The target was an acyl-homoserine-lactone synthase from Streptomyces: MTSFAAQDCTVLAGRAGDPCLAPALLEDMFRLRYEIFHRRLGWAVDVSNGRERDEFDDLDPAYAIAVHRPSNAVVGCVRLLPTAGPNMLSDVPAFQPALRGRPAPRSPHVWEASRFAIDPRVRHGPAGTPRPHLNPRGFQAVPRALLAAVGDYAADRGVDELVGLSGVTVEAMFHASGIPTTRIGDPPCRIGSVLCTAYSFAVADLVALANRVPHTATSAESIVTDVLAEAPS

The starting binder was a nanobody, numbered sequentially along its chain: EVQLVESGGGLVQPGGSLTLSCAASGFTSSDYIDAWYRQAPGKKRELVAAINSKGYTLYMDSVKGRFTISRDNAKNSVYLQMNSLRAEDTAVYYCARFDLDESTFASWGQGTLVTVSS

Predicted starting complex, target first:
């Protein structure tokens, strides 16, 4: 079992059937994906009974799942598939324009990350919890913890790089969270109603997230703390 | 060394059916994905269908409802039943096996030609 803690969150990484990814946890992850991709974003995704799943979930992917410990709620997730096998970036025709004519990576050392989701309710923890629940502007803490756990899990399995496709606003969130990315295809392309880019993470950069203070963390943490202390809400 | 041999291709009319076979040998991993890809002249090789070692399947939209991938573990063989064939299904079909236990090894067969002529 791989577990990484952010304030009030634990991240679990593995495949279905691993002890750390109990069936109830996976069900809650599929409900989070339904909330994010279907209900809030209105994406054309396959849904059933308040869950979002597709056929790639049946190919034994790995998942990383962030759990908010005070509430036991799933608050973040990502799906991981080897690029040497079937995966969305390589094999879904609608995504090919984002590669801008470059071949999709296929390598035993490269995995694809898809279905990255963060529950915005993480911003408002239970009453009386310490400063971290009041750090909704530190929304970056959950993505950093999630991807740090992914980096550790991937490194243990000989993976050097992750690739993915998402909207440019998600790319911007990674950068604001101090998570470096490199574009694979440029310029971004429109897929449906969303302006998307294909990008990669170096696994070494993700592993380093666990040991690094976020960007200007002393200043940023002080600024966030001062703002929240002044706000009545 | 994993070896894959495809068979079953041929000439068929639109609306016809074919069954492709892929015999695999030399494989020891228990965690893998078998897949059928196809390549039409002048086009890139594309995924058609996949089946994992536990029997779960994935189909691309272009073939859903018409093609069925299956496996016979006793014969170490993978099959692609193709029904309601269309001219756009004309391609060389390749099977591949992706090993999930190791550094994600892929093995490819030589391909078998399917021609759907109107």
């Amino acid at each position: 079992m791989t577990s990484f803690a952010a304030q009030d969150c634990t991240v679990l990484a593995g495949r279905a059937g691993d002890p750390c990814l109990a069936p109830a946890l996976l069900e809650d992850m599929f409900r989070l994906r339904y909330e994010i991709f279907h209900r809030r974003l209105g994406w054309a995704v396959d849904v059933s009974n308040g869950r979002e799943r597709d056929e790639f979930d049946d190919l034994d992917p790995a998942y990383a799942i962030a759990v908010h410990r005070p509430s036991n709620a799933v608050v973040g997730c990502v799906r991981l598939l080897p690029t040497a096998g079937p995966n969305m970036l390589s094999d879904v025709p609608a995504f090919q324009p984002a590669l801008r004519g470059r071949p999709a990576p296929r390598s035993p050392h490269v995995w694809e990350a898809s279905r990255f989701a963060i529950d915005p309710r993480v911003r408002h923890g239970p009453a009386g919890t310490p400063r971290p629940h009041l750090n909704p502007r530190g929304f970056q803490a959950v993505p950093r913890a999630l991807l740090a756990a992914v980096g550790d899990y991937a490194a243990d399995r000989g993976v050097d790089e992750l690739v993915g496709l998402s909207g440019v606003t998600v790319e911007a969130m990674f950068h604001a969270s101090g998570i470096p990315t490199t574009r694979i295809g440029d310029p971004p392309c429109r897929i449906g109603s969303v302006l998307c880019t294909a990008y990669s993470f170096a696994v070494a950069d993700l592993v380093a997230l666990a040991n690094r203070v976020p960007h200007t963390a002393t200043s940023a943490e002080s600024i966030v703390t001062d703002v929240l202390a002044e706000a009545p809400s | 060394e994993v070896q894959l041999v495809e068979s079953g291709g041929g000439l068929v009319q639109p609306g016809g059916s074919l069954t492709l076979s892929c015999a695999a040998s030399g494989f020891t991993s228990s965690d893998y994905i078998d897949a059928w890809y196809r390549q039409a002249p002048g086009k890139k090789r594309e995924l058609v269908a996949a089946i994992n070692s536990k029997g779960y399947t994935l189909y691309m939209d272009s073939v859903k409802g018409r093609f069925t991938i299956s496996r016979d573990n006793a014969k170490n063989s993978v099959y692609l039943q193709m029904n309601s064939l269309r001219a756009e299904d004309t391609a060389v079909y390749y099977c591949a096996r992706f090993d999930l236990d190791e550094s994600t090894f892929a093995s490819w067969g030589q391909g078998t030609l399917v021609t759907v002529s109107s």

Every structure and outcome here was computed, and none was measured in an experiment.

The first trial was Ala50Trp/Phe98Ala. The binder's Ala50, in CDR2, grazed target Pro86, while its Phe98, in CDR3, rested on target Ala84, Gly85 and Pro86. Predicted binding fell sharply. No reliable pose emerged, so either the lost ring or the added bulk could have been responsible.

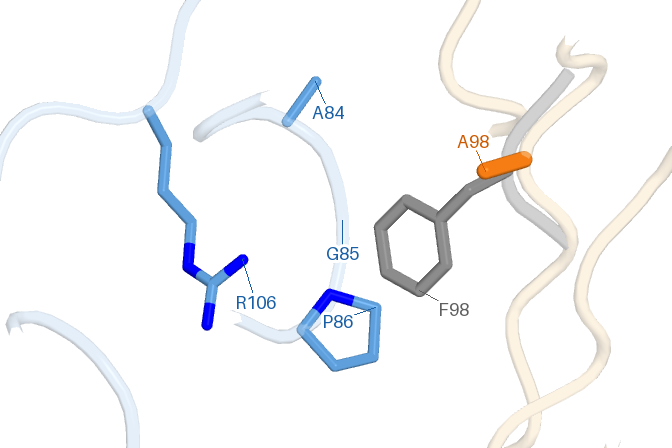
Phe98Ala overlaid on the earlier pose near target Ala84, Gly85 and Pro86, with the old side chain gray, the new one orange and target residues blue. Here and below, any dashes link polar atoms that lie close in one sampled model; the description keeps to bonds found in a majority of the models.

Next came Ser103Asp/Phe105Tyr in CDR3. Binder Ser103 lay against target Pro108, and Phe105 had no steady partner. The nanobody ended up with better predicted binding and became the incumbent, the design to beat. Asp103 hydrogen-bonded to target His109, and Tyr105 met target Ala84 and Arg106, so either mutation may have helped anchor the loop.

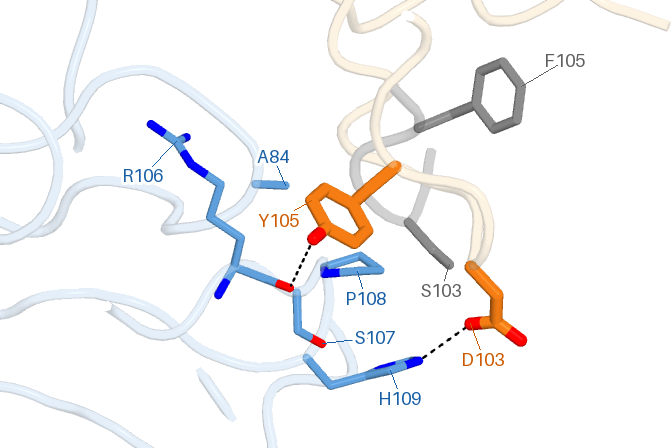
Ser103Asp/Phe105Tyr with target Ala84, Arg106, Pro108 and His109.

The third trial, Leu58Ser/Phe98Trp/Asp103Ser, changed the CDR2 leucine lying on target Glu55, Phe56 and Leu59, enlarged the ring over target Pro86, and removed the partner of target His109. Relative to the incumbent, it was expected to bind far worse. It could not be placed confidently, perhaps because three contact sites were disturbed together.

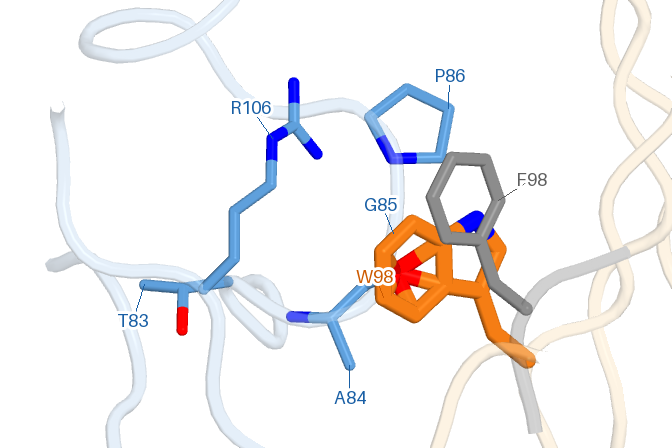
Phe98Trp with target Ala84, Gly85, Pro86 and Arg106.

In Phe98Leu/Asp99Ile, the old phenylalanine covered target Ala84 through Pro86 plus Arg106, and the aspartate brushed target Ala84. The variant was predicted to be affinity-lowering. The pose shifted: Leu98 reached target Pro82 but lost Pro86 and Arg106, and Ile99 held nothing steadily. A broad aromatic ring seemed to span this patch better than leucine.

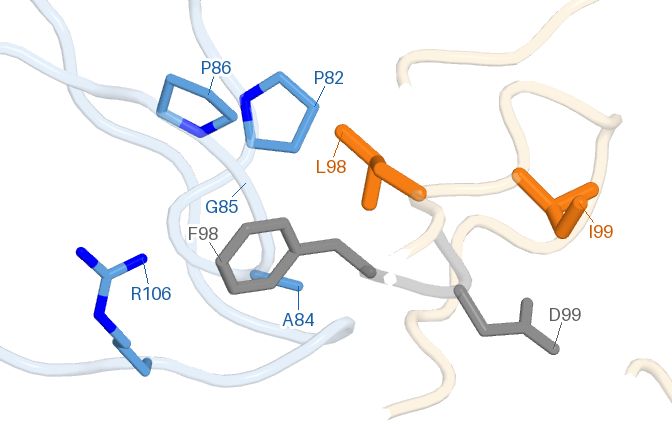
Phe98Leu/Asp99Ile with target Pro82, Ala84, Pro86 and Arg106.

Then came Asn52Thr/Leu58Trp/Leu100Thr. Binder Asn52 skimmed target Leu59 and Asp60, Leu58 sat on target Glu55, Phe56 and Leu59, and Leu100 in CDR3 touched target Pro82 and Ala84. Modelled binding was greatly reduced. There was no dependable pose to inspect, though tryptophan may have overfilled the leucine's site.

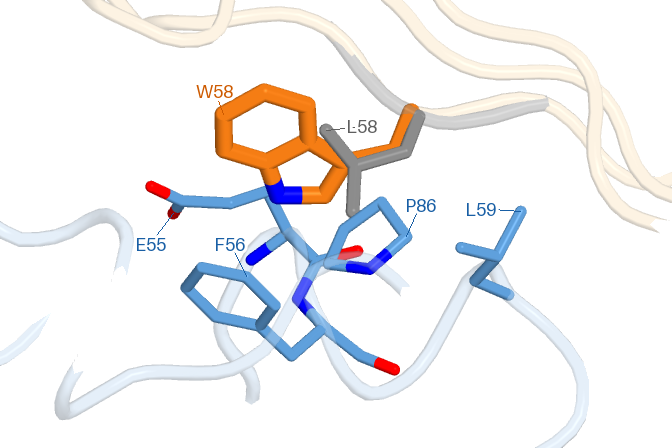
Leu58Trp overlaid on the earlier pose, with target Glu55, Phe56 and Leu59.

The sixth trial was Thr57Asn/Tyr59His/Leu100Tyr. In CDR2, Thr57 grazed target Asp58 and Leu59, and Tyr59 grazed target Glu55; Leu100 still met target Pro82 and Ala84. This binder came out worse in the prediction. Both CDR2 replacements stayed marginal, and Tyr100 kept only target Pro82, but the loss could not be pinned on one mutation.

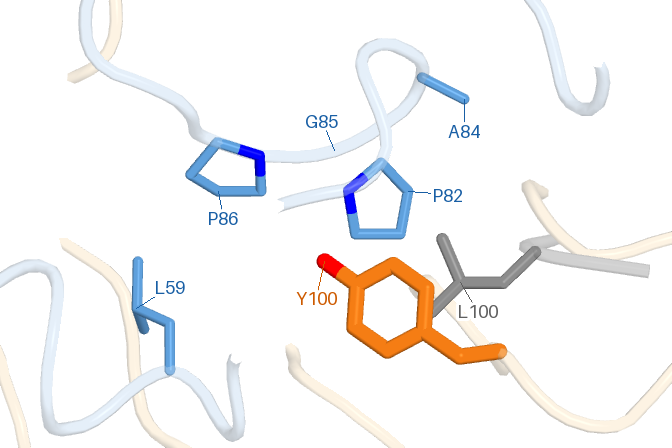
Leu100Tyr with target Pro82, Ala84 and Gly85.

Thr57Arg/Leu58Ser/Glu102Asp again replaced the leucine on target Phe56, along with two residues that lightly touched target Asp58 and Pro108. Against the incumbent, it was computed to bind much more weakly. Ser58 hydrogen-bonded to the backbone of target Glu55 and kept target Leu59 but lost Phe56, while the other two remained peripheral. A polar bond apparently could not replace hydrophobic packing.

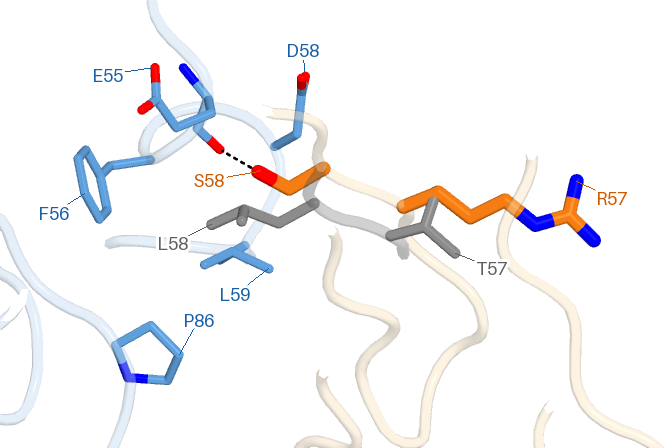
Thr57Arg/Leu58Ser with target Glu55, Phe56, Asp58 and Leu59.

Asp31Asn/Leu58Tyr/Phe98Trp altered a CDR1 aspartate with no steady partner and enlarged the residues on target Phe56 and Pro86. The prediction classed it as strongly affinity-lowering. No trustworthy pose resulted, and crowding at either packing site was a plausible cause.

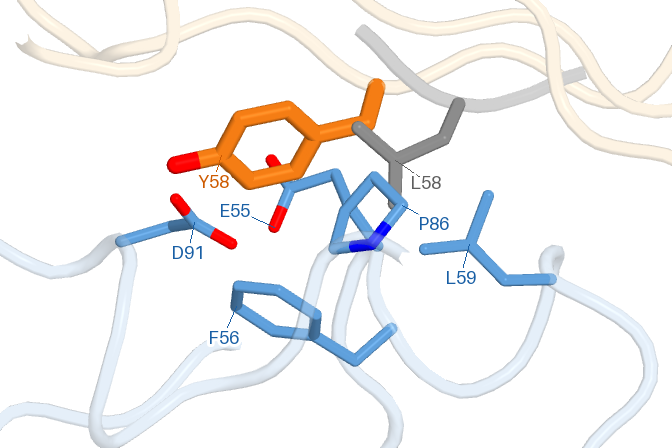
Leu58Tyr with target Glu55, Phe56 and Leu59.

The ninth trial was Glu102Asp/Ala106Leu in CDR3, where Glu102 skimmed target Pro108 and Ala106 had no lasting contact. Predicted binding improved, and this became the incumbent. Asp102 held nothing steadily and Leu106 only brushed target Arg106, so the contacts did not explain the gain.

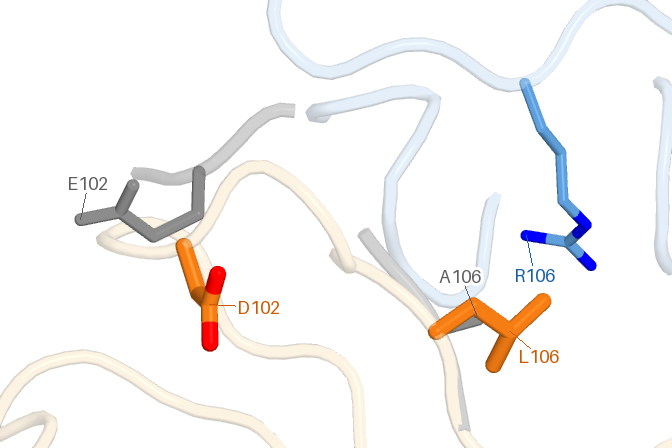
Glu102Asp/Ala106Leu with target Arg106.

Leu58Tyr/Leu106Asp then replaced two binder leucines, one seated on target Glu55, Phe56 and Leu59, the other grazing target Arg106. The nanobody ended up with far weaker modelled binding. Its placement was uncertain, but serine, tryptophan and tyrosine at binder position 58 had all accompanied large losses, suggesting that leucine's size and shape mattered.

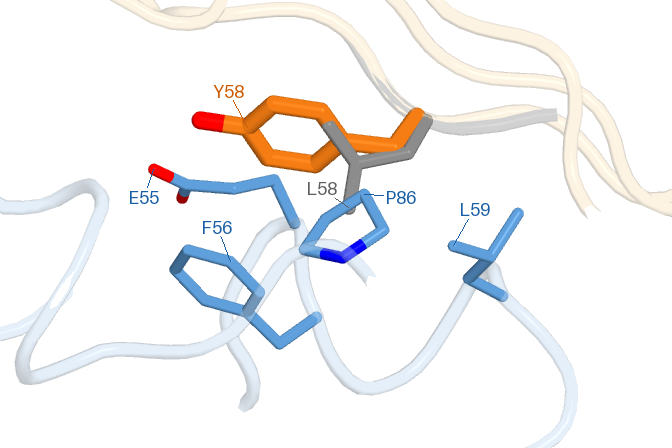
Leu58Tyr overlaid on the earlier pose, with target Glu55, Phe56 and Leu59.

Next was Ala50Leu/Asn52Val/Phe98Met. Binder Ala50 now rested on target Leu59, Asn52 skimmed target Leu59 and Asp60, and Phe98 covered its patch around target Gly85. Relative to the incumbent, much poorer binding was predicted. No clear pose formed; flexible methionine may have been a poor substitute for a flat ring, though the CDR2 mutations could also have contributed.

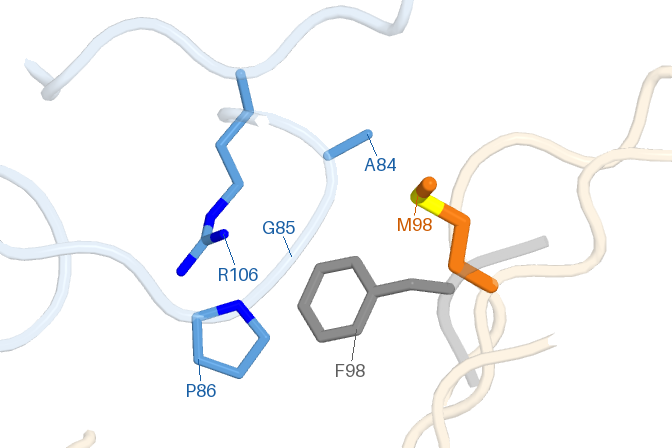
Phe98Met overlaid on the earlier pose, with target Ala84, Gly85, Pro86 and Arg106.

Asp31Asn/Ser53Thr changed residues in CDR1 and CDR2 that had no steady target contact. It was modelled as affinity-lowering. Neither replacement gained a partner. Elsewhere, binder Tyr56 left target Asp60 and binder Lys64 formed a salt bridge with target Glu55, leaving no clear explanation.

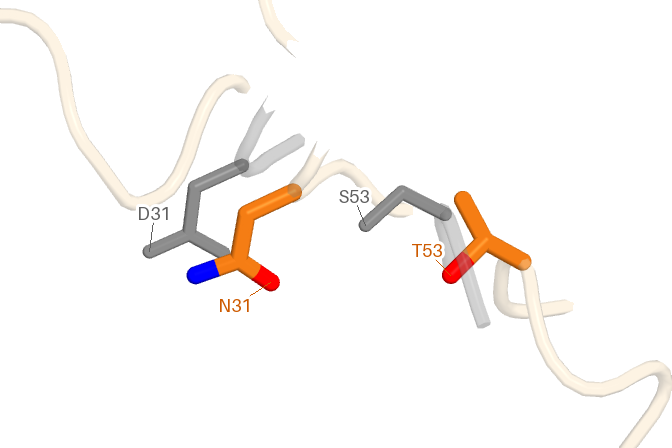
Asp31Asn/Ser53Thr, with no target residue close enough to draw.

The thirteenth trial was Ile33Met/Tyr56Arg/Tyr105Leu. Ile33 in CDR1 touched target Leu59 and Pro86, and Tyr56 in CDR2 touched target Asp60. Binder Tyr105 lay along target Ala84 and Arg106 through Pro108, hydrogen-bonding to that arginine's backbone. Computed binding dropped steeply. Met33 kept both partners, but Leu105 lost all steady contact, and Arg56 met target Asp58 while approaching target Arg53. Lost packing and charge repulsion were both plausible causes.

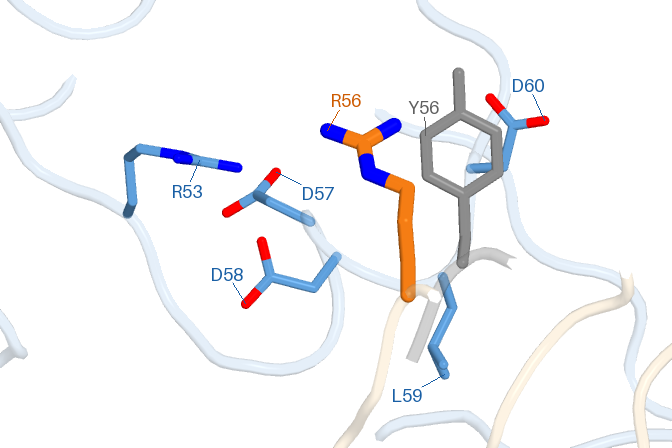
Tyr56Arg with target Arg53, Asp58 and Asp60.

Then came Asp31Asn/Tyr56Asn/Leu100Tyr. Binder Asp31 had no steady partner, Tyr56 leaned on target Asp60, and Leu100 on target Ala84. The nanobody ended up binding better in the prediction and became the incumbent. Asn31 stayed unengaged, Asn56 nestled against target Asp58 and hydrogen-bonded to its backbone, and Tyr100 covered target Pro82 and Gly85. Target Glu55 also gained a backbone hydrogen bond from binder Tyr59 and a salt bridge with binder Lys64. Since the other two mutations had appeared in losing variants, the small polar Asn56 was a tempting explanation, but no trial isolated it.

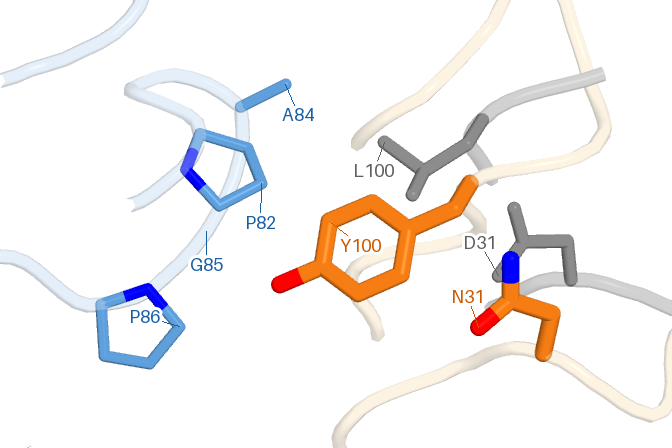
Asp31Asn/Leu100Tyr with target Pro82, Ala84, Gly85 and Pro86.

That design was the best overall, predicted to bind far better than the start, with a confidently modelled interface. It carried Asp31Asn/Tyr56Asn/Leu100Tyr/Glu102Asp/Ser103Asp/Phe105Tyr/Ala106Leu.

Its sequence was: EVQLVESGGGLVQPGGSLTLSCAASGFTSSNYIDAWYRQAPGKKRELVAAINSKGNTLYMDSVKGRFTISRDNAKNSVYLQMNSLRAEDTAVYYCARFDYDDDTYLSWGQGTLVTVSS

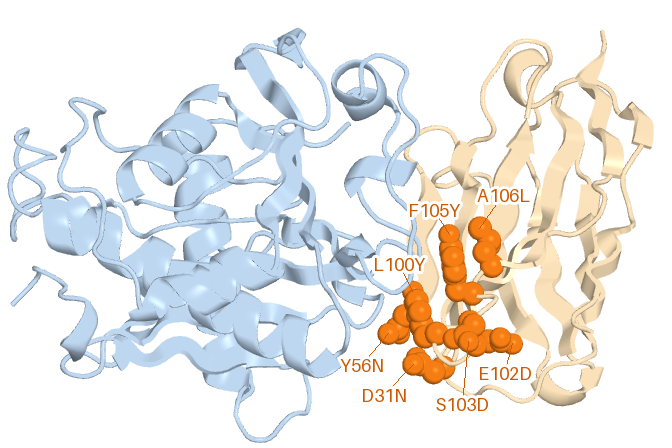
The final complex, with the target pale blue, the binder pale orange and side chains differing from the start as orange spheres.

So what did this target want? The predictions favored leucine at binder position 58 against target Phe56 and Leu59, phenylalanine at 98 over target Ala84 through Pro86, and tyrosine at 105 along target Arg106 through Pro108. Around that core, the favored design set Tyr100 on target Pro82, Asn52 and Asn56 on the backbone of target Asp58, and Lys54 and Lys64 opposite target Asp60 and Glu55. Its framework Tyr37 hydrogen-bonded to target Asp91 and Arg106.

Because mutations always came in groups, the warnings were inferences too: the predictions disfavored small polar or bulky aromatic residues at binder position 58, every replacement tried for Phe98, losing the ring at 105, and a positive charge at 56, near target Arg53.